A binder for this site had to cover exposed hydrophobic side chains without leaving the charged and polar groups among them short of partners. The target was a DUF5678 domain-containing protein from Cyanophyceae, and the site took in helices, strands and flanking loops. No binding was measured; structures and outcomes alike came from a prediction model.

The target sequence was: MNLSSIDGIDIDRITYLQQQEALFEQAKPNLLEQYLGEFVAFENAVLDHDRDERKLAERIYKKYGDRDILIKQVLLRNPKFFVHI

The starting design, an 87-residue minibinder, was: SAEEEEFLRRLQEFLDRLKRRIEKSGVPAAIRNLYEQKMLLAARQLIEFYEALRRGGGPPPEEEEFPFTGDQFRRAVEEQAEYIFRQ

Predicted structure:
């Protein structure tokens, strides 16, 4: 499959975010103890957290700019096929 | 293959739709970044789903676990877009 034919896919960004998701999942037992139901900004470790996703995103952008920092809700079970499930 | 070309066309359609909604939304740059991240991760999920189906060696199963027709795929794309912009 030739993904380079798709405009708007940045494979390097997807790969980096996938690596951070894997690290998030490794940390998840500890994250559940501290942040269940909250959103975390995650790059190798938790950089910030908030109950409000937009407030978190705004603080992260103000501090780090356009950097690909994963923002993810700490839940017992991740949705299987799309973010909203 | 014809199936792969159809998937890539629908994936491109998904990305174009989300990009247009982000552009029209007028949200602050921080929220644009957030929405773009959600878009990339949704695209990754769609790619992984398609590759899993291909590893099964044939057409997708008829079970409800996977979006399997062009209409089901289109609806899944629309639901994801609504989730991303539901604020």
């Amino acid at each position: 499959m030739n993904l380079s034919s798709i405009d708007g896919i940045d494979i390097d960004r997807i790969t980096y975010l996938q690596q951070q998701e894997a690290l998030f999942e490794q940390a998840k037992p500890n994250l559940l103890e501290q942040y269940l139901g909250e959103f975390v900004a995650f790059e190798n470790a938790v950089l910030d957290h908030d109950r409000d996703e937009r407030k978190l995103a705004e603080r992260i952008y103000k501090k780090y700019g356009d950097r690909d920092i994963l923002i993810k809700q700490v839940l017992l079970r991740n949705p299987k096929f799309f973010v909203h499930i | 293959s014809a199936e792969e070309e159809e998937f890539l066309r629908r994936l491109q359609e998904f990305l174009d739709r989300l990009k247009r909604r982000i552009e029209k939304s007028g949200v602050p740059a921080a929220i644009r970044n957030l929405y773009e991240q959600k878009m990339l991760l949704a695209a990754r999920q769609l790619i992984e789903f398609y590759e899993a189906l291909r590893r099964g060696g044939g057409p997708p199963p008829e079970e409800e676990e996977f979006p399997f027709t062009g209409d089901q795929f289109r609806r899944a794309v629309e639901e994801q877009a609504e989730y991303i912009f539901r604020q």

The binder's first helix lay against the target's N-terminal segment, its second ran across the middle of the site, and its third reached the loop around target Phe82. Each step was made from the best design so far and compared with it.

The first step put aspartate in place of binder Leu34, which had rested against the target's Glu53, Ala57 and Ile71. With this mutation, predicted binding came out weaker than for the starting design, and leucine stayed. The aspartate still met Glu53 and Ala57 but lost Ile71. The likely cost was twofold: a hydrophobic contact was gone, and a negative charge now sat close to that of Glu53.

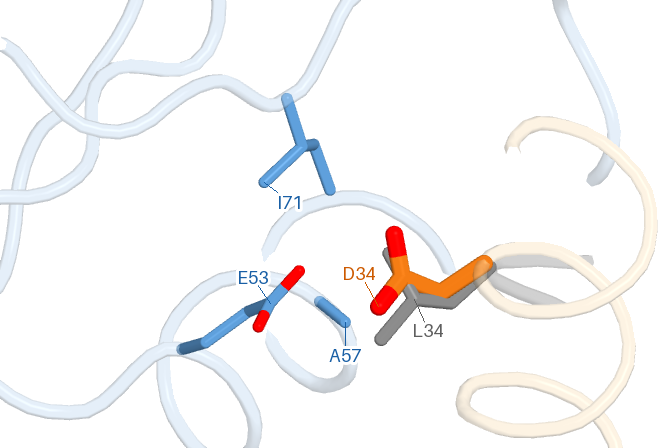
Aspartate replaces binder Leu34 near target Glu53, Ala57 and Ile71, with the old side chain gray, the new one orange and target residues blue. Each close-up shows one of several predicted models, with close polar atoms joined by dashes; some don't hold up in repeat predictions, and the text doesn't count them.

Next came proline in place of binder Ala29, which touched target Tyr61, and glutamate in place of Ala81, which had no lasting contact. Modeled together, they appeared to enhance binding, and both were carried forward. Proline kept the Tyr61 contact, while binder Asn33 lost it. Binder Glu79 gained a contact with target Phe81 and a hydrogen bond to the backbone of Phe82. Proline can suit the start of a helix and lie well against an aromatic ring, but neither mutation could be credited alone.

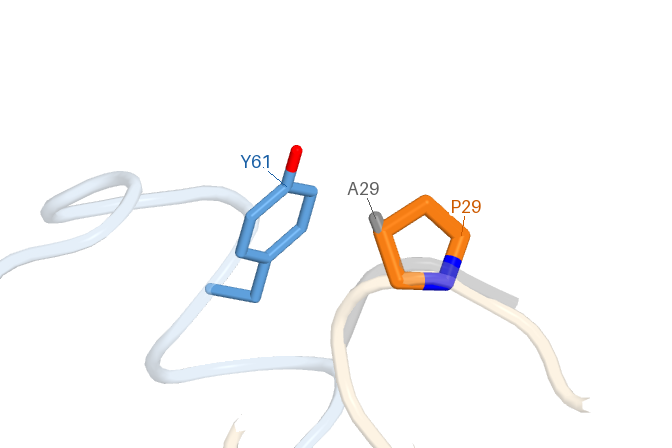
Proline replaces binder Ala29 beside target Tyr61.

Arginine was then assessed in place of binder Gln45, which at this stage touched target Phe81. The variant was predicted to outperform the best design so far and took over that role. Arg45 reached both Phe81 and Phe82. Its longer chain and flat, positively charged guanidinium group pair well with aromatic rings, which probably explained the gain.

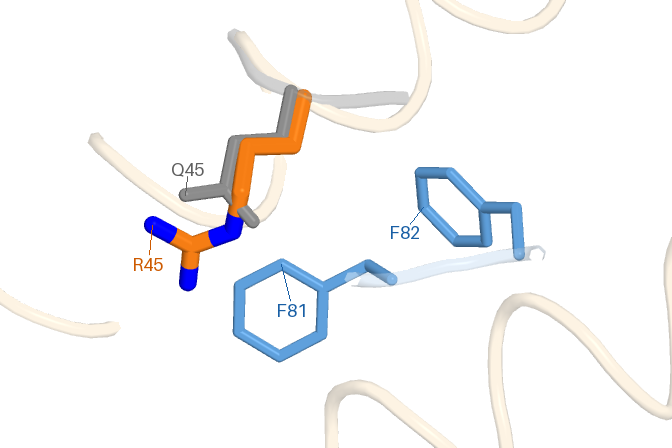
Arginine replaces binder Gln45 beside target Phe81 and Phe82.

Glutamine in place of binder Ile31 was combined with isoleucine in place of Glu79. Ile31 had leaned on target Arg54; Glu79 had touched Phe81 and Phe82 and hydrogen-bonded to the latter's backbone. In the computation, the pair was predicted to weaken binding and was dropped. Gln31 only grazed Arg54, and binder Tyr35 lost its hydrogen bond to that residue. Ile79, whose side chain cannot hydrogen-bond, kept only Phe81. Either mutation could have been responsible.

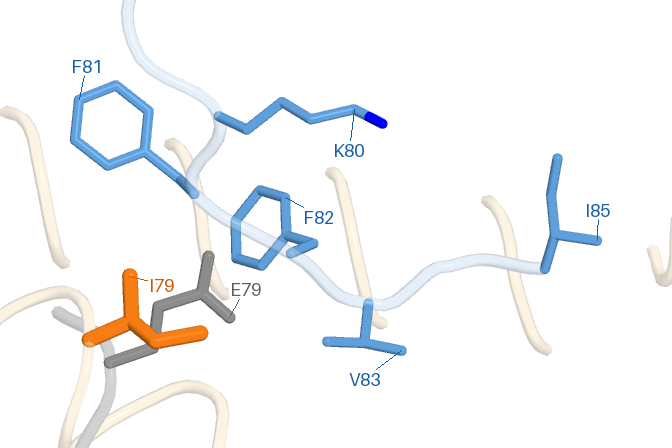
Isoleucine replaces binder Glu79 near target Lys80, Phe81, Phe82, Val83 and Ile85.

Another step put arginine in place of binder Leu41, which lay against target Glu21, and glutamine in place of Glu48, which hydrogen-bonded to target Gln18. For this variant, the modeled interface bound about as well, and it was not adopted. Arg41 formed a salt bridge with Glu21, touched Leu70 and hydrogen-bonded to the backbone of Ile71, but came near the like charge of target Lys72. Gln48 lost its partner. Gains and losses may have canceled.

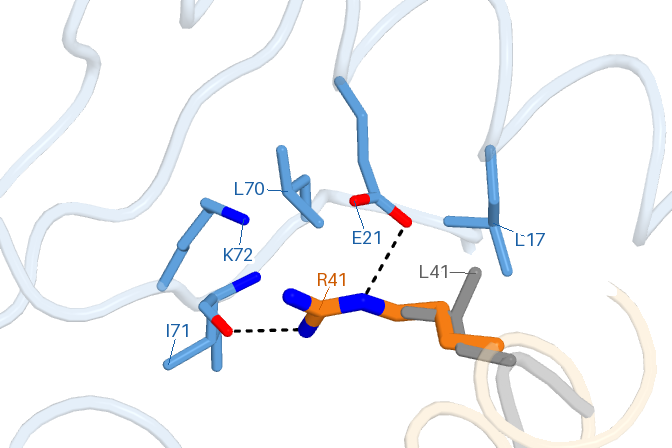
Arginine replaces binder Leu41 among target Leu17, Glu21, Leu70, Ile71 and Lys72.

Binder Asn33 by now hydrogen-bonded to target Asp66. The predicted consequence of alanine in its place was preserved binding, so asparagine remained. The alanine settled against target Tyr61 instead. A small nonpolar contact may have made up for the bond, or the bond may have been worth little, as is common where water competes.

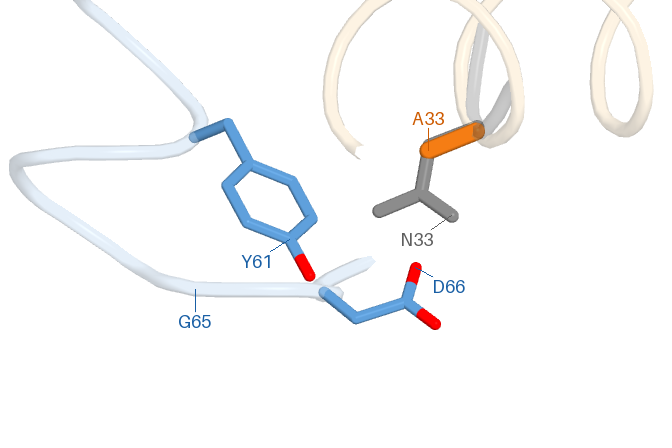
Alanine replaces binder Asn33 near target Tyr61, Gly65 and Asp66.

Alanine was also tried in place of binder Arg44, which lay along target Ile14 and Gln18 and hydrogen-bonded to the latter. With this mutation, predicted binding came out about equal, and the design was left as it stood. Alanine scarcely reached either residue. The arginine's contacts apparently contributed little on balance, perhaps because immobilizing a flexible side chain has its own cost.

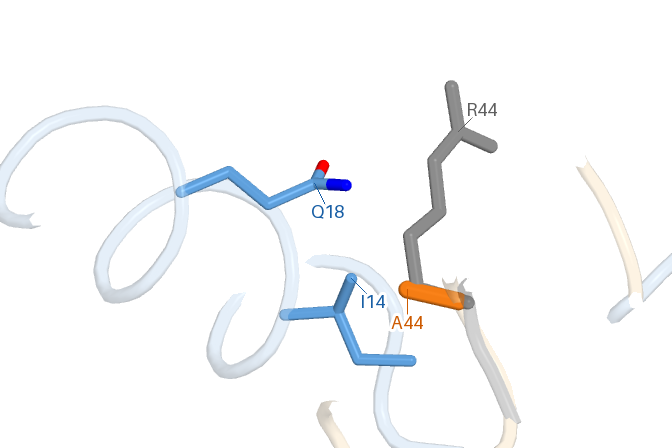
Alanine replaces binder Arg44 opposite target Ile14 and Gln18.

What was modeled next was lysine in place of binder Gln80, which rested on target Phe82. It appeared to impair binding severely and was discarded. The lysine found no stable partner. Binder Arg45 lost Phe82 and formed a salt bridge with target Glu21, while binder Phe49 and Gln72 lost contacts with target Ile85. This single mutation seemed to unsettle the grip on the whole C-terminal loop, possibly because a compact charge is harder to accommodate there than a neutral amide.

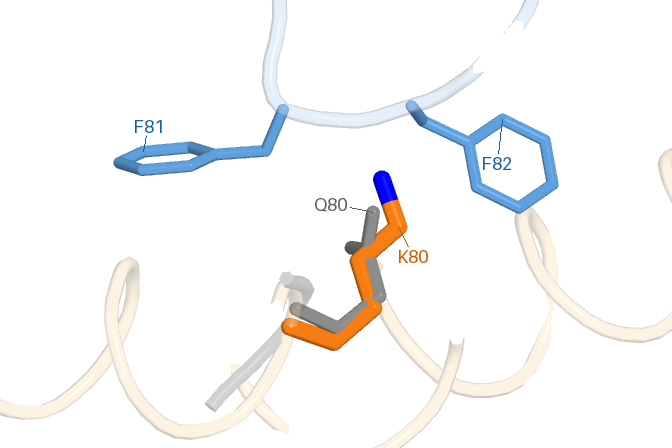
Lysine replaces binder Gln80 near target Phe81 and Phe82.

Glycine was assessed in place of binder Ala30, which touched target Glu58 and Tyr61. The variant was predicted to perform like the best design so far and was not retained. The side-chain contacts disappeared, but the binder's backbone at positions 30 and 31 now hydrogen-bonded to Glu58. Free amide groups at the start of a helix are good partners for a carboxylate, and they may have compensated.

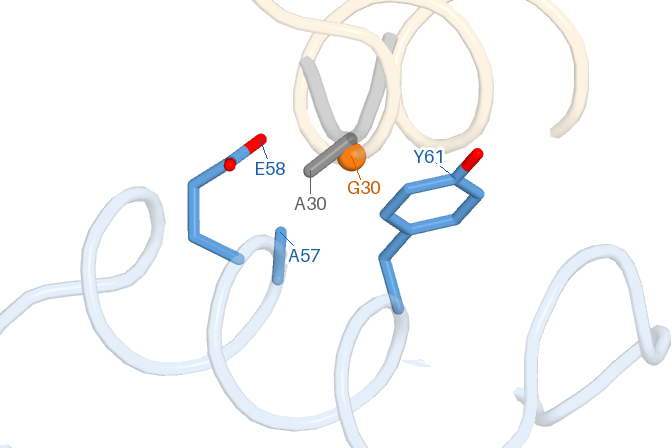
Glycine replaces binder Ala30 near target Ala57, Glu58 and Tyr61.

On the binder's first helix, phenylalanine went in place of Leu15, which contacted target Ile9. The mutation was predicted to leave binding unchanged, and leucine was kept. The ring held on to Ile9 and also reached target Gly8, while binder Glu4 lost contact with target Met1. There seemed to be room for a larger hydrophobic group, but little reward for it.

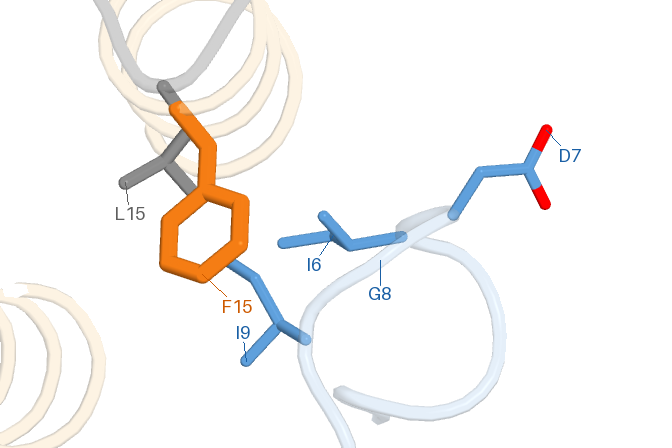
Phenylalanine replaces binder Leu15 along target Ile6, Asp7, Gly8 and Ile9.

Alanine in place of binder Arg44, the partner of target Ile14 and Gln18, returned alongside isoleucine in place of Ala43, which only brushed target Ile9. For this variant, the interface was computed to bind much the same, and neither mutation was kept. Ile43 made just glancing contact with Ile9 and Ile14, as Ala44 did with Ile14 and Gln18. The added bulk apparently found no pocket, and the arginine again looked dispensable.

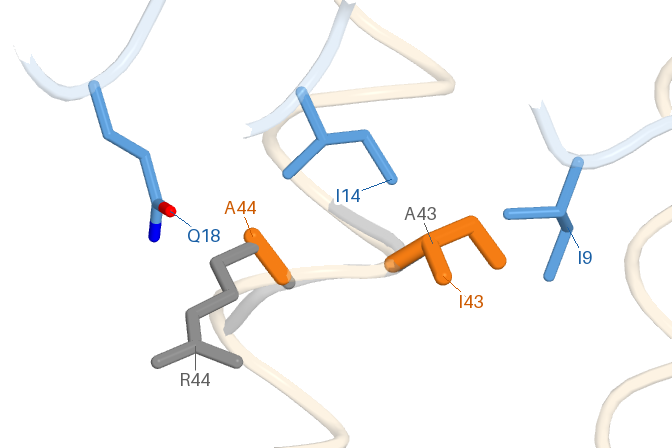
Alanine replaces binder Arg44 and isoleucine replaces Ala43, near target Ile9, Ile14 and Gln18.

Gly56, in a binder loop, had no persistent contact with the target. The modeled consequence of alanine in its place was essentially unaltered binding, and glycine stayed. Alanine made no contact either, suggesting that the loop could absorb a methyl group. Binder Arg44 lost its hydrogen bond to target Gln18 without evident penalty.

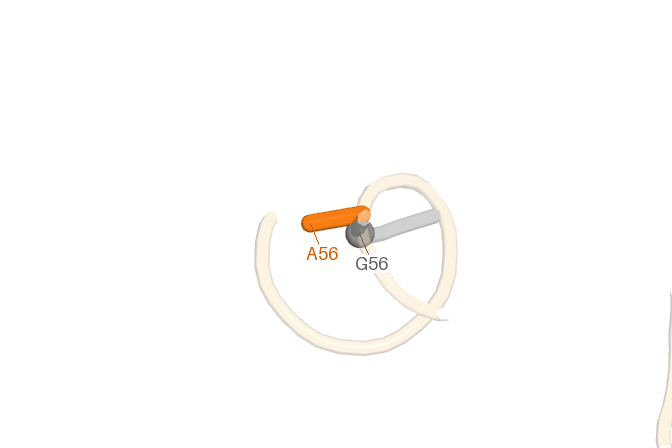
Alanine replaces binder Gly56, with no target residue near enough to draw.

Isoleucine was then put in place of both binder Glu4, which touched target Met1, and Ala76, which touched target Phe82. With these mutations, predicted binding came out weaker, and both were rejected. Ile4 hardly reached Met1. Ile76 kept Phe82, but binder Phe49 and Gln72 lost contacts with target Ile85, and binder Leu11 lost target Ile9. A branched side chain at 76 may have crowded the target's loop, although its effect could not be separated from that of Ile4.

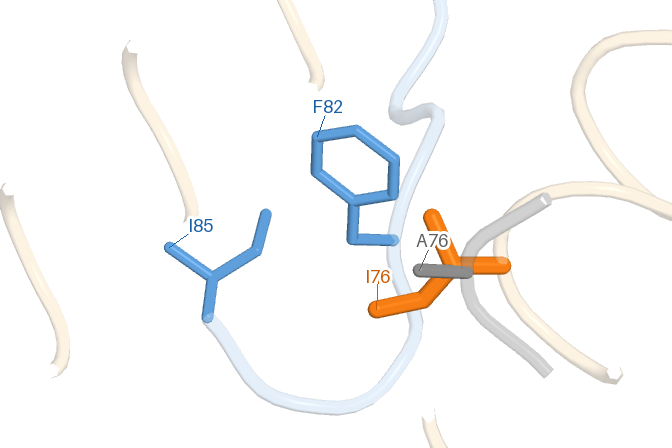
Isoleucine replaces binder Ala76 near target Phe82 and Ile85.

Glycine was modeled in place of binder Ala42, a second-helix residue with no regular target partner. It appeared to leave binding unaffected and was not taken forward. Glycine likewise touched nothing on the target. The hydrogen bond from binder Gln72 to the backbone of target Ile85 vanished, so losing that bond alone probably did not explain the earlier setbacks.

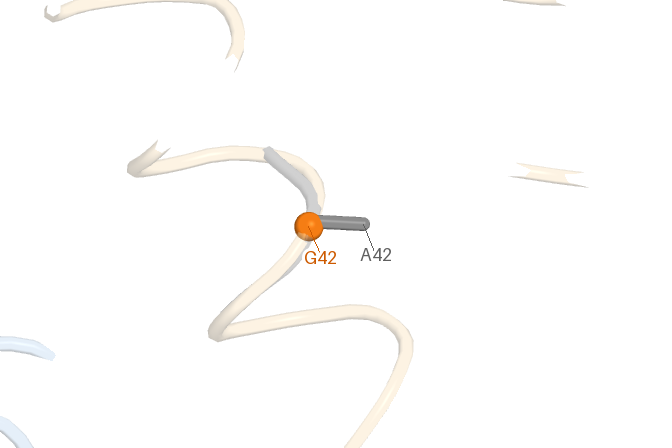
Glycine replaces binder Ala42, with no target residue close enough to show.

Tryptophan in place of binder Gln37 was assessed with valine in place of Leu41. Gln37 had touched target Leu17 and Leu70 and hydrogen-bonded to the backbone of Ile69 and Ile71; Leu41 had touched target Glu21. The variant was predicted to underperform the best design so far and was set aside. Tryptophan retained the hydrophobic contacts but lost the backbone bonds, which a glutamine amide, as both donor and acceptor, is well suited to make. That was a plausible cause, but valine also all but lost Glu21, and binder Arg44 and Glu48 stopped hydrogen-bonding to target Gln18.

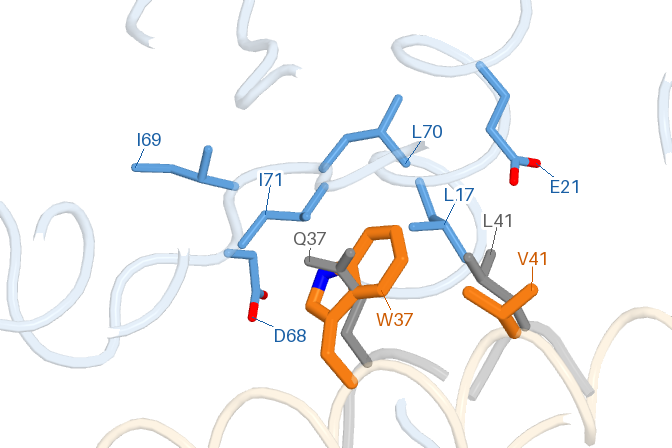
Tryptophan replaces binder Gln37 and valine replaces Leu41, near target Leu17, Glu21, Asp68, Ile69, Leu70 and Ile71.

Valine in place of binder Ile47, which contacted target Leu3, was paired with alanine in place of the noncontacting Gly56. The combination was predicted to leave binding unchanged and was not adopted. Valine touched both Leu3 and Met1 of the target, and Ala56 again made no contact. A slightly smaller hydrophobic side chain seemed sufficient here.

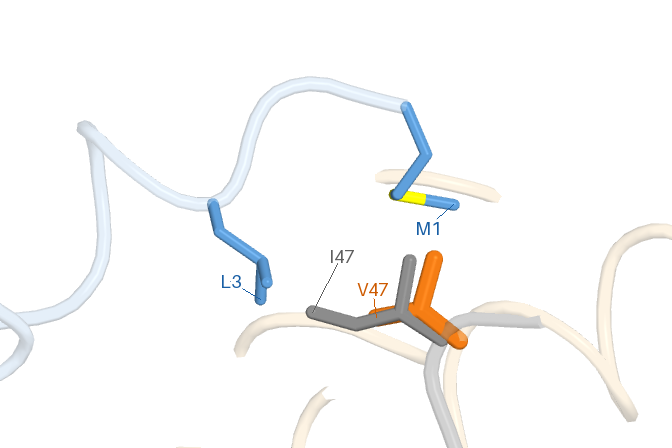
Valine replaces binder Ile47 beside target Met1 and Leu3.

Binder Phe49 lay against target Phe82 and Ile85. For the variant with tyrosine in its place, the modeled interface bound no differently, and phenylalanine remained. Tyrosine kept Phe82 but lost Ile85, suggesting that the hydroxyl was tolerated and the Ile85 contact was not essential by itself.

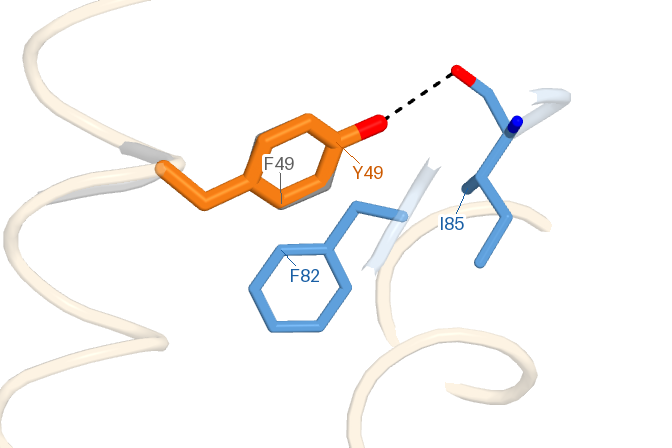
Tyrosine replaces binder Phe49 near target Phe82 and Ile85.

Alanine then went in place of binder Leu34, the neighbor of target Glu53, Ala57 and Ile71, and lysine in place of Tyr83, which lay against target Pro79 and Phe81. The predicted consequence was greatly weakened binding, and the pair was abandoned. Ala34 had no lasting contact, and Lys83 offered only a hydrogen bond to the backbone of target Lys80. Binder Arg45 also lost target Phe82, and binder Gln72 lost target Ile85. Removing hydrophobic cover from separate patches probably did the damage, in unknown proportions.

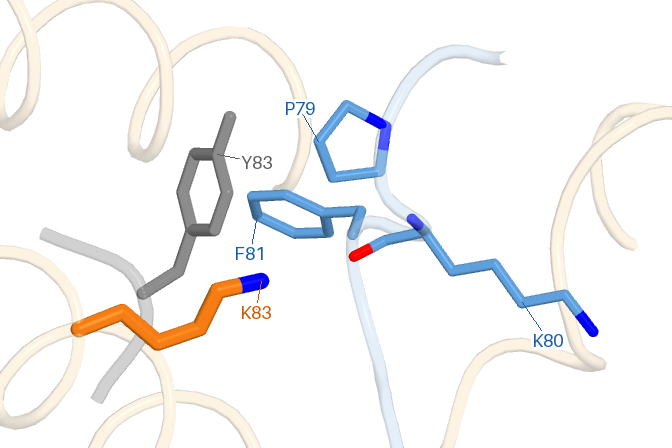
Lysine replaces binder Tyr83 near target Pro79, Lys80 and Phe81.

Glycine in place of binder Glu13 was tried with phenylalanine in place of Gly57; neither original residue had a stable target contact. With these mutations, predicted binding came out about equal, and they were not kept. The new residues also stayed clear of the target, which probably explained the indifference.

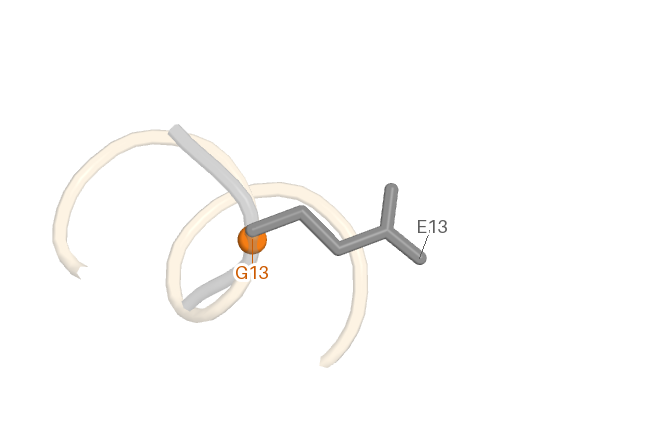
Glycine replaces binder Glu13, with no target residue close enough to draw.

The overall best design came from the third step and carried Pro29, Arg45 and Glu81. It was predicted to bind far better than the start, and its interface was modeled with confidence.

Its sequence was: SAEEEEFLRRLQEFLDRLKRRIEKSGVPPAIRNLYEQKMLLAARRLIEFYEALRRGGGPPPEEEEFPFTGDQFRRAVEEQEEYIFRQ

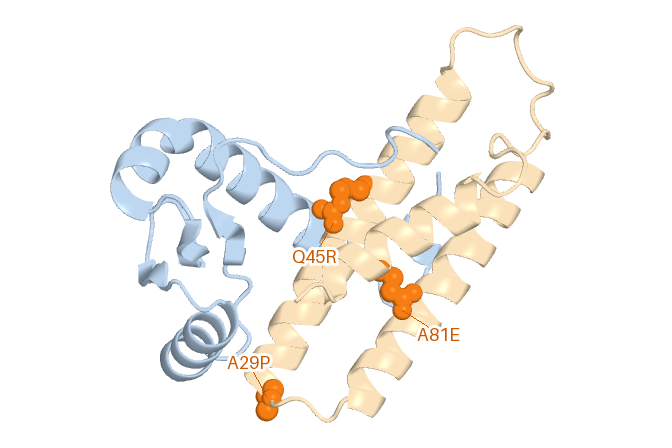
The final complex has the target in pale blue, the binder in pale orange and side chains that differ from the start as orange spheres.

The predictions favored, most clearly, a close fit around the target's Phe81 and Phe82. Arginine suited binder position 45 better than glutamine, and glutamine suited 80 far better than lysine. Either phenylalanine or tyrosine served at 49. A small Ala76, a hydrogen-bonding Glu79 and an aromatic Tyr83 also looked worth keeping, though each was changed only alongside another mutation.

In the middle of the site, the predictions favored a sizable hydrophobic side chain at binder position 34, reaching target Ala57 and Ile71, and, less certainly, glutamine at 37 to pair with the target's backbone. Pro29, against target Tyr61, and Glu81 were supported only as a pair. Hydrophobic residues at binder positions 15 and 47 covered the target's N-terminal segment with some latitude in size, while positions 30, 33 and 44 tolerated smaller residues. The changes to avoid, by these predictions, were a negative charge beside target Glu53, lysine at binder position 80, and combinations that stripped hydrophobic cover or gave up the backbone hydrogen bonds made by binder Gln37 and Glu79.